Researcher: The target is a Bet v I/Major latex protein domain-containing protein from Brassicaceae, possibly just one domain of it. Where is the site?

Modeller: It spans a helix, several loops and a little of one strand. Nothing here is measured in a lab: the structures are predictions, and each effect is judged by how a model rates the interface.

Researcher: The target sequence is: MEEASRAEQWQGKVSVTLLKAKADQIWPLFTDFFNLNKWLPTIRTCYGIYGEPGCIRFCSGSGSGWSKEKLVAVDPVERVMRYEIVESNIGFESYVSTVKVSPRGEVGDVDGCVVEWSFTVDPVRGMSLDGLVKSYEEALGVITKNMEESLF

The starting minibinder is: MTLKEKMEEVEAREDLSEEEKEEEKVRLLRAKLKEKSGGGGEEDERLVALFEFASAFGFFSPLREELYDELDQ

Backbone model:
Amino acid sequence: MEEASRAEQWQGKVSVTLLKAKADQIWPLFTDFFNLNKWLPTIRTCYGIYGEPGCIRFCSGSGSGWSKEKLVAVDPVERVMRYEIVESNIGFESYVSTVKVSPRGEVGDVDGCVVEWSFTVDPVRGMSLDGLVKSYEEALGVITKNMEESLF
Amino acid sequence: MTLKEKMEEVEAREDLSEEEKEEEKVRLLRAKLKEKSGGGGEEDERLVALFEFASAFGFFSPLREELYDELDQ
């Protein structure tokens, strides 16, 4: 058996609780995969690439960095979606991310929701895990705030 | 001056648009990479791409701070 020289993967998880928007209102906005830039406008380019298998979005900001991200699973009952970076020029290797949208509370509480965003990735030179997690936390806040505002 | 300090000076420029600030920061990064490694290599271009892509998350400081600290050693 050989796991030689390979660094352990980074893992991160962030969450936001929304007090007004329901899970059934927020979830479709995440599954509208080619429109991420509506919610996170610093992504300047976000569009679909129809390739051999699956649904791939191309994302870039104003510069030379880009990623191609494949939607690999959608569970509409649990409101979980998973995507992977299949190609990038930014050094994200073995990247998998999961978004889950849950009702707030345990029983019958239909107001509000919880959005969880998690990832695994090989360590990326030029950043720290803590920096990446904090950036995800801030991005999720912007995304969900804009989503909730669009609903009301 | 350290790279970090130069980046802070660029950010404080009220005469530059956000796009112009980003262009100047990329120029400073490239200059520092050339000084440290001769510039233009595949890893240097990846770091520039990563640096620029960080803007897509809507928050730049945490993603960029590790790189500044490494290059300022």
């Amino acid at each position: 058996m050989e796991e030689a020289s390979r660094a352990e993967q980074w893992q991160g998880k962030v969450s936001v609780t929304l007090l007004k928007a329901k899970a059934d209102q927020i979830w479709p906005l995440f599954t509208d995969f080619f429109n991420l830039n509506k919610w996170l406008p610093t992504i300047r380019t976000c569009y679909g690439i129809y390739g051999e298998p699956g649904c791939i979005r191309f994302c870039s900001g104003s510069g030379s960095g880009w990623s191609k991200e494949k939607l690999v699973a959608v569970d509409p009952v649990e409101r979980v979606m998973r995507y992977e970076i299949v190609e990038s020029n930014i050094g994200f290797e073995s990247y998998v991310s999961t978004v889950k949208v849950s009702p707030r509370g345990e029983v019958g509480d239909v107001d509000g929701c919880v959005v969880e965003w998690s990832f695994t990735v090989d360590p990326v030179r030029g950043m720290s895990l803590d920096g990446l997690v904090k950036s995800y936390e801030e991005a999720l806040g912007v995304i969900t705030k804009n989503m909730e505002e669009s609903l009301f | 001056m350290t790279l970090k300090e130069k980046m802070e000076e660029v950010e404080a420029r009220e005469d530059l648009s956000e796009e112009e600030k980003e262009e100047e920061k990329v120029r400073l990064l490239r200059a520092k990479l050339k000084e440290k490694s001769g510039g233009g290599g595949e890893e240097d271009e990846r770091l520039v791409a990563l640096f620029e892509f960080a803007s897509a998350f809507g928050f730049f400081s945490p993603l960029r701070e590790e790189l500044y600290d490494e290059l300022d050693q």

What about L50Y/L63A in the binder?

Modeller: L50 rests on the target's I90 and M127, and L63 on its M127, G131, L132 and S135. The pair ranks lower, with no reliable pose. Tyrosine may crowd the patch, or alanine leave it uncovered.

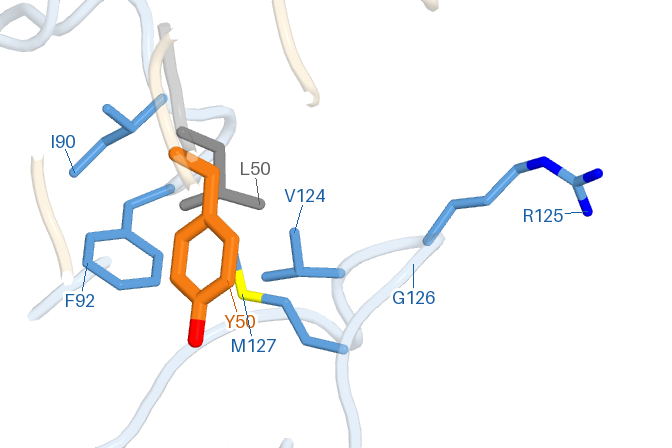
L50Y near target I90, F92 and M127, with the old side chain gray, the new one orange and target residues blue. Each close-up shows one of several predicted models, with close polar atoms joined by dashes; the discussion ignores those that don't recur across predictions.

Researcher: And L50I/F57Y/F59N?

Modeller: Besides L50, this alters two loop rings: F57 lies against target Y136 and A139, and F59 against target E138. Predicted binding is weaker and the placement uncertain. A more polar loop may pack less well.

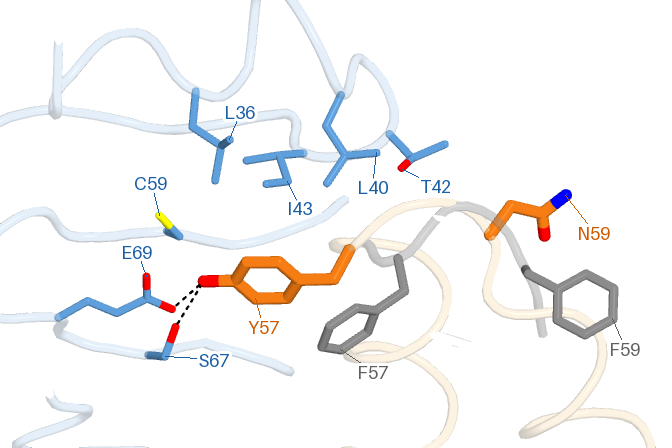
F57Y and F59N near target L40, T42 and I43.

Researcher: What does R46A/S55M/A56R do?

Modeller: R46 hydrogen-bonds to the target backbone at I90 and R125. The backbones of S55 and A56 bond to target T42, and A56 touches target I43. Predicted affinity decreases sharply, and no clear pose emerges. Alanine cannot replace arginine's bonds, and the longer neighbours of T42 may not fit.

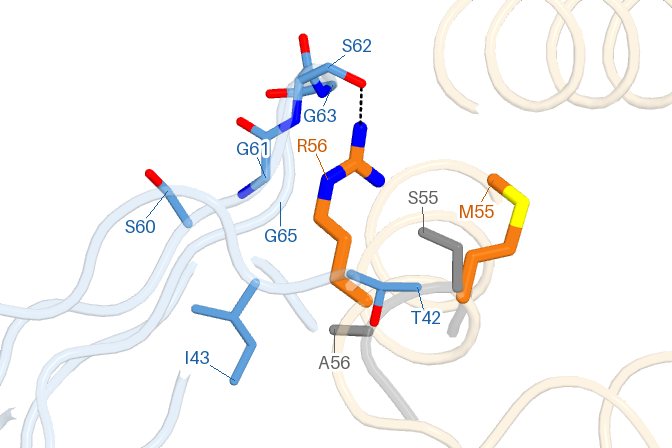
A56R and S55M near target T42, I43 and S62.

Researcher: How about E19Q/L50F/P62A?

Modeller: E19 forms a salt bridge with target R44, L50 covers target I90 and M127, and P62 meets target K134. The variant comes out behind in the prediction, without a dependable pose. Lost charge, added bulk or the loss of proline's rigidity could each contribute.

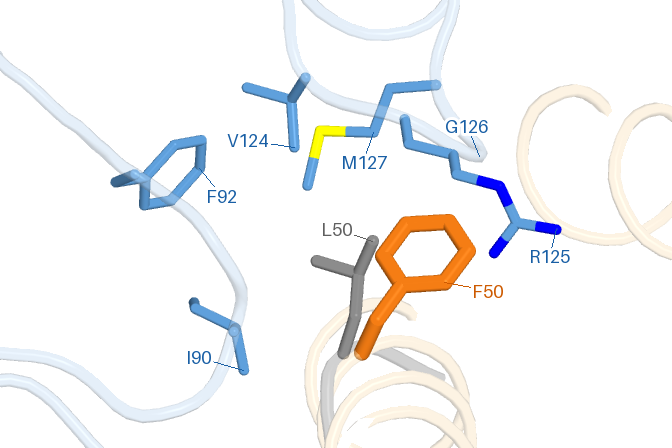
L50F near target I90, V124 and M127.

Researcher: And L47N/S55N/E66R?

Modeller: L47 grazes target R125 and G126, S55 bonds to target T42, and E66 leans on target S128. This is far inferior by the score. With no trustworthy pose, contacts cannot explain why.

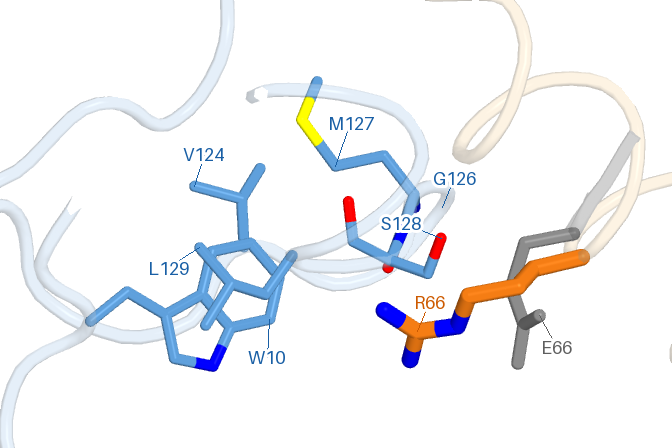
E66R, laid onto the earlier pose, near target M127 and S128.

Researcher: What happens with E52K/S55N/F57H?

Modeller: E52 hydrogen-bonds to target S64, including its backbone, while S55 meets target T42 and F57 the target helix. The design ranks much lower and has no settled position. Lysine cannot accept hydrogen bonds as glutamate does, which is one plausible cause.

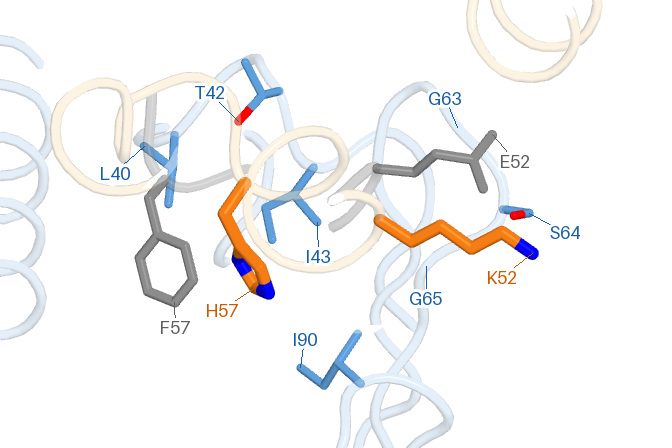
F57H and E52K near target T42, I43 and S64.

Researcher: And L47E/F59W?

Modeller: L47 only brushes the target's R125 loop, and F59 sits on target E138. Predicted binding is much weaker, with the pose unresolved. Tryptophan may be too large, or a charge at 47 may disturb the binder's own packing.

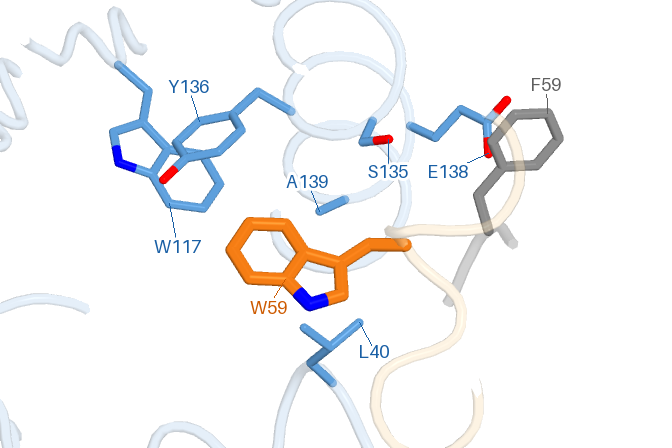
F59W near target S135, Y136 and E138.

Researcher: What about G58Y/E66K/E70T?

Modeller: G58 makes a backbone bond to target T42, E66 touches target S128, and E70 has no lasting contact. This step ranks higher and becomes the current lead. Y58 reaches target V142, K66 lies on target G126 and M127, and F59 gains a backbone bond to target S135. The ring probably covers nonpolar surface that glycine leaves bare, though no change is tested alone.

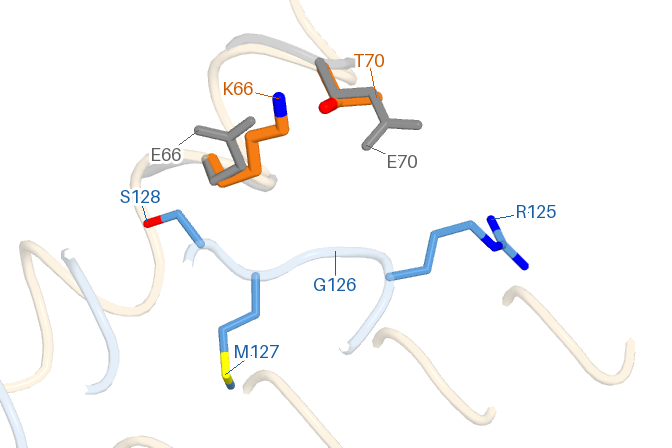
E66K and E70T near target G126, M127 and S128.

Researcher: On that lead, R46A/L50M/P62E?

Modeller: R46 keeps its bonds to the target backbone, L50 contacts target I90, V124, G126 and M127, and P62 target G131 and K134. The result falls far behind in the prediction, lacking a credible pose. Losing arginine's bonds is again a suspect.

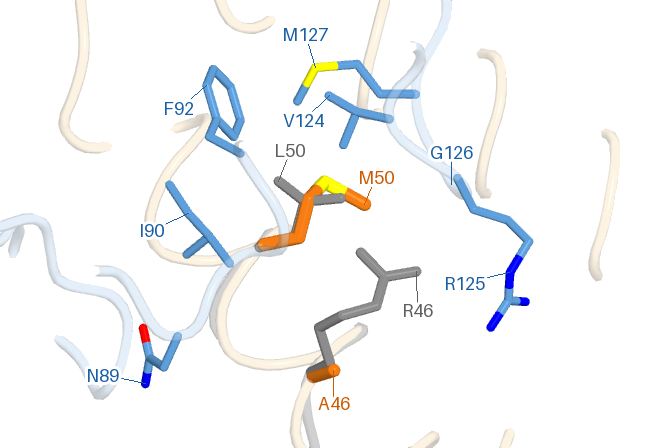
L50M and R46A, laid onto the earlier pose, near target I90, R125 and M127.

Researcher: And A49D/F53H/K66M?

Modeller: A49 sits against target N89, F53 against target G65, W66, S67 and I90, and K66 against target G126 and M127. Predicted affinity decreases steeply, and the binder cannot be placed reliably. Burying aspartate or histidine where nonpolar groups sit is probably costly.

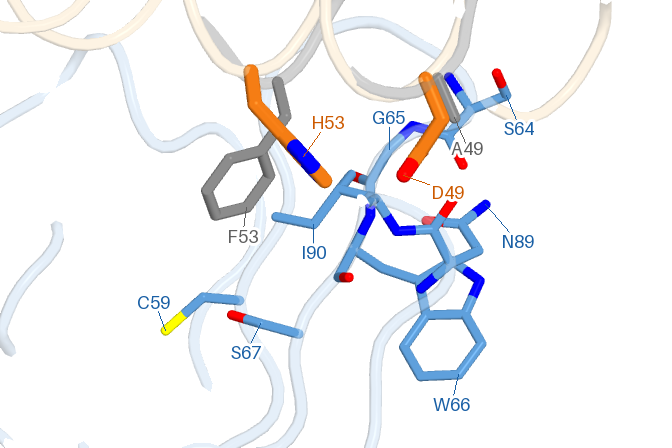
F53H and A49D, laid onto the earlier pose, near target W66, N89 and I90.

Researcher: How does F53W/F57I/K66L fare?

Modeller: F53 and K66 start from those same contacts, and F57 rests on target Y136. It is inferior by the score. W53 keeps target G65 and I90 and gains F92, but loses W66 and S67. I57 merely skims target T42, and L66 touches target M127 and S128. Giving up the ring against Y136 may outweigh any gain.

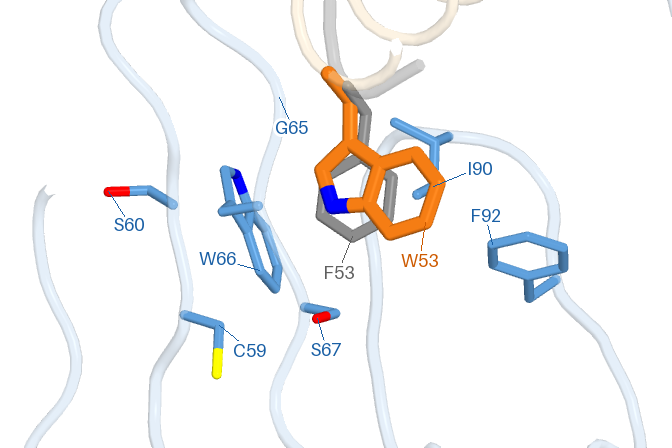
F53W near target G65, W66, I90 and F92.

Researcher: And L47F/Y58W?

Modeller: L47 lies at the fringe by target R125 and G126, and Y58 covers target V142. The pair ranks far lower, with no convincing pose. Either larger side chain might be hard to accommodate.

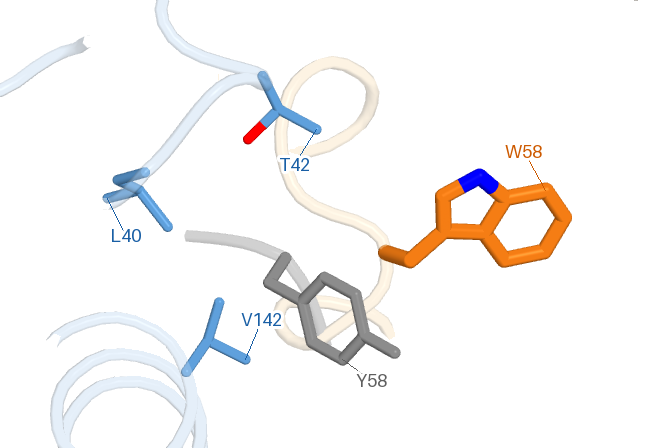
Y58W near target L40, T42 and V142.

Researcher: What about A54M/A56V?

Modeller: A54 makes no consistent contact, while A56 bonds to target T42 and touches target I43. Predicted binding is much stronger, making this the current lead. M54 reaches target M127, and V56 keeps alanine's contacts. R46 picks up target G91 and L63 target G131, although F59's bond to target S135 and P62's contact with target K134 disappear. The added nonpolar bulk likely fills spare room, but the credit cannot be divided.

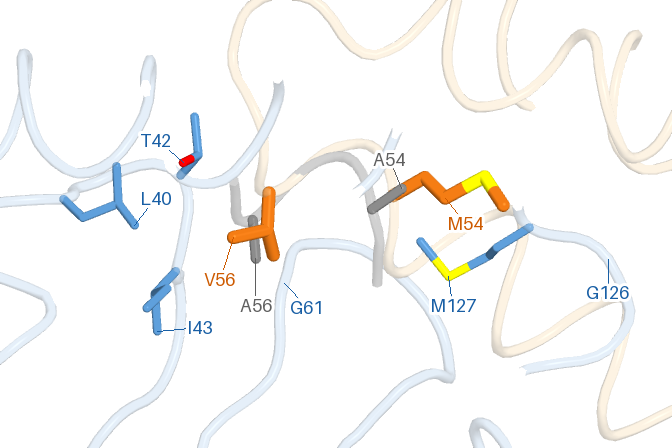
A56V and A54M near target T42, I43 and M127.

Researcher: From there, R46A/V56S/K66E?

Modeller: R46 holds the target backbone at I90 and R125, V56 meets target T42 and I43, and K66 target M127 and S128. Predicted affinity decreases greatly, leaving no firm pose. Both arginine's bonds and valine's nonpolar surface are removed, and either could matter.

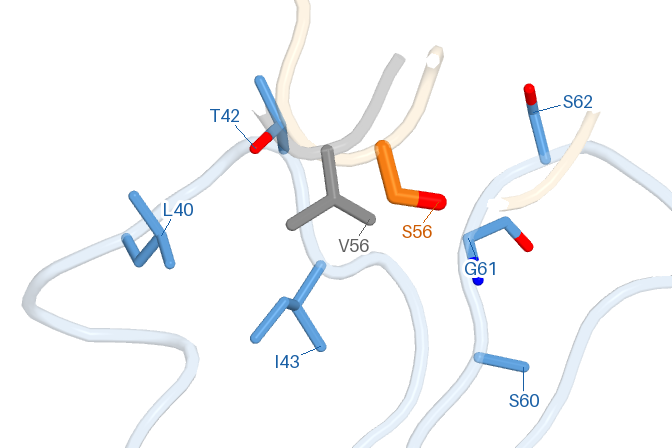
V56S near target T42, I43 and G61.

Researcher: And R46Q/E52R?

Modeller: R46 bonds to the target's I90 and R125, despite the latter's like charge, and E52 bonds to target S64. This comes out well behind in the prediction, with the pose in doubt. Glutamine may fall short of those backbones, and arginine cannot mimic an acid.

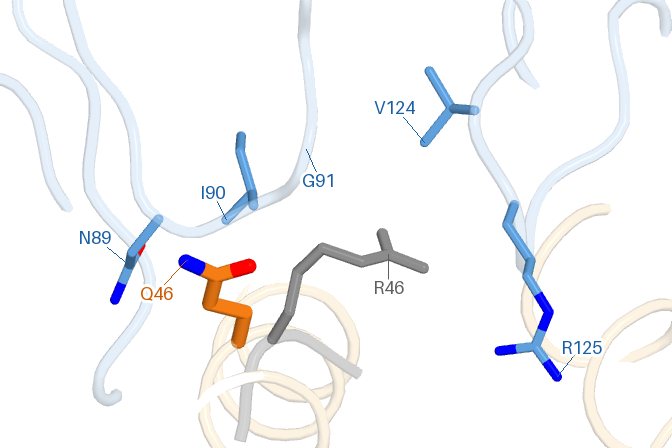
R46Q, laid onto the earlier pose, near target I90, G91 and R125.

Researcher: What does K6A/S55R/K66E do?

Modeller: K6 has no regular contact, S55 now only grazes target T42 and S62, and K66 lies on target M127 and S128. It is superior by the score and becomes the current lead. A6 stays clear and R55 remains marginal, while E66, the starting residue restored, hydrogen-bonds to target S128. That bond may help, but K66E also appears in a losing step, so its share is uncertain.

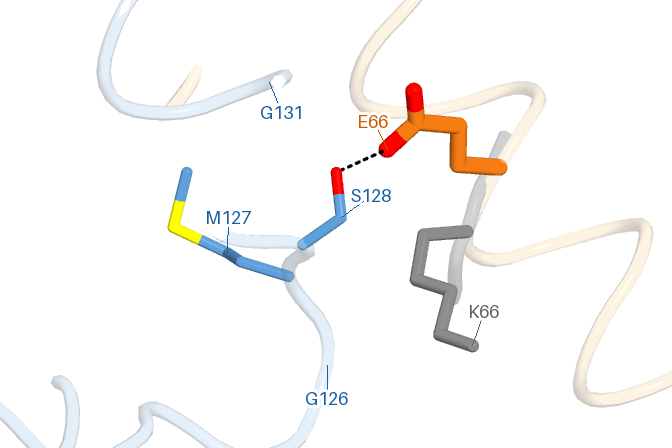
K66E near target M127, S128 and G131.

Researcher: And E43K/L50S/F59Y?

Modeller: E43 forms a salt bridge with target R125, L50 covers target G126 and M127, and F59 meets target E138. Predicted binding is far weaker, and no stable placement is found. Lysine probably repels R125, and serine offers little to the nonpolar patch.

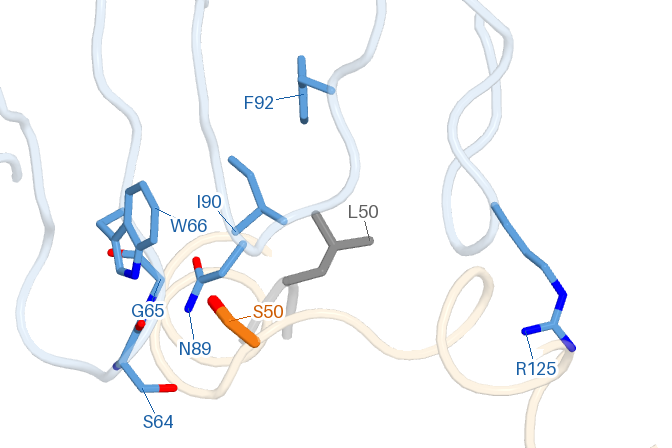
L50S, laid onto the earlier pose, near target I90, F92 and R125.

Researcher: Which design is best overall?

Modeller: The one carrying K6A/A54M/S55R/A56V/G58Y/E70T. It ranks far higher than the start and has a confidently predicted interface, though real binding is unknown.

Its sequence is: MTLKEAMEEVEAREDLSEEEKEEEKVRLLRAKLKEKSGGGGEEDERLVALFEFMRVFYFFSPLREELYDTLDQ

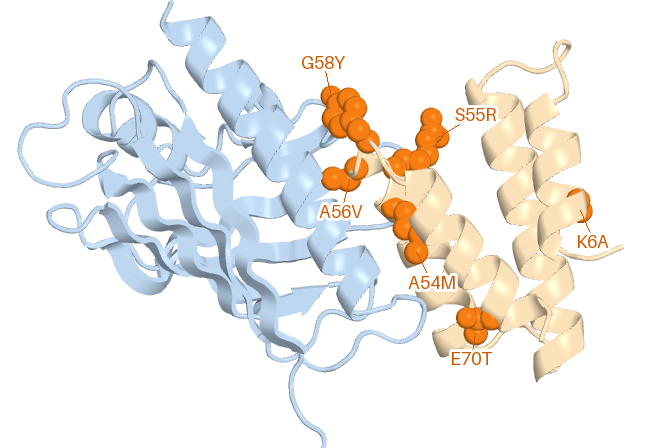
The final complex, target pale blue and binder pale orange, with side chains that differ from the start as orange spheres.

Researcher: What does this target want from a binder?

Modeller: The predictions favor a nonpolar centre: binder L50 and L63 on target M127, F53 on target I90, a small A49 by target N89, and V56 on target I43. M54 arrives with the largest gain, though its contact does not persist in the final model. They also favor an aromatic binder loop, with F57 on target Y136, Y58 on target L40, T42, E138 and V142, and F59 on target E138.

Around this, the favored polar partners are binder E43 for target R125, R46 for the target backbone at I90 and R125, E52 for target S64, and E66 for target S128. The predictions argue against reversing the charge at binder 43 or 52, shortening R46, replacing L47 or L50, making the centre polar, or swapping its rings and the loop's for tryptophan. Since every step combines changes, these are patterns rather than verdicts on single residues.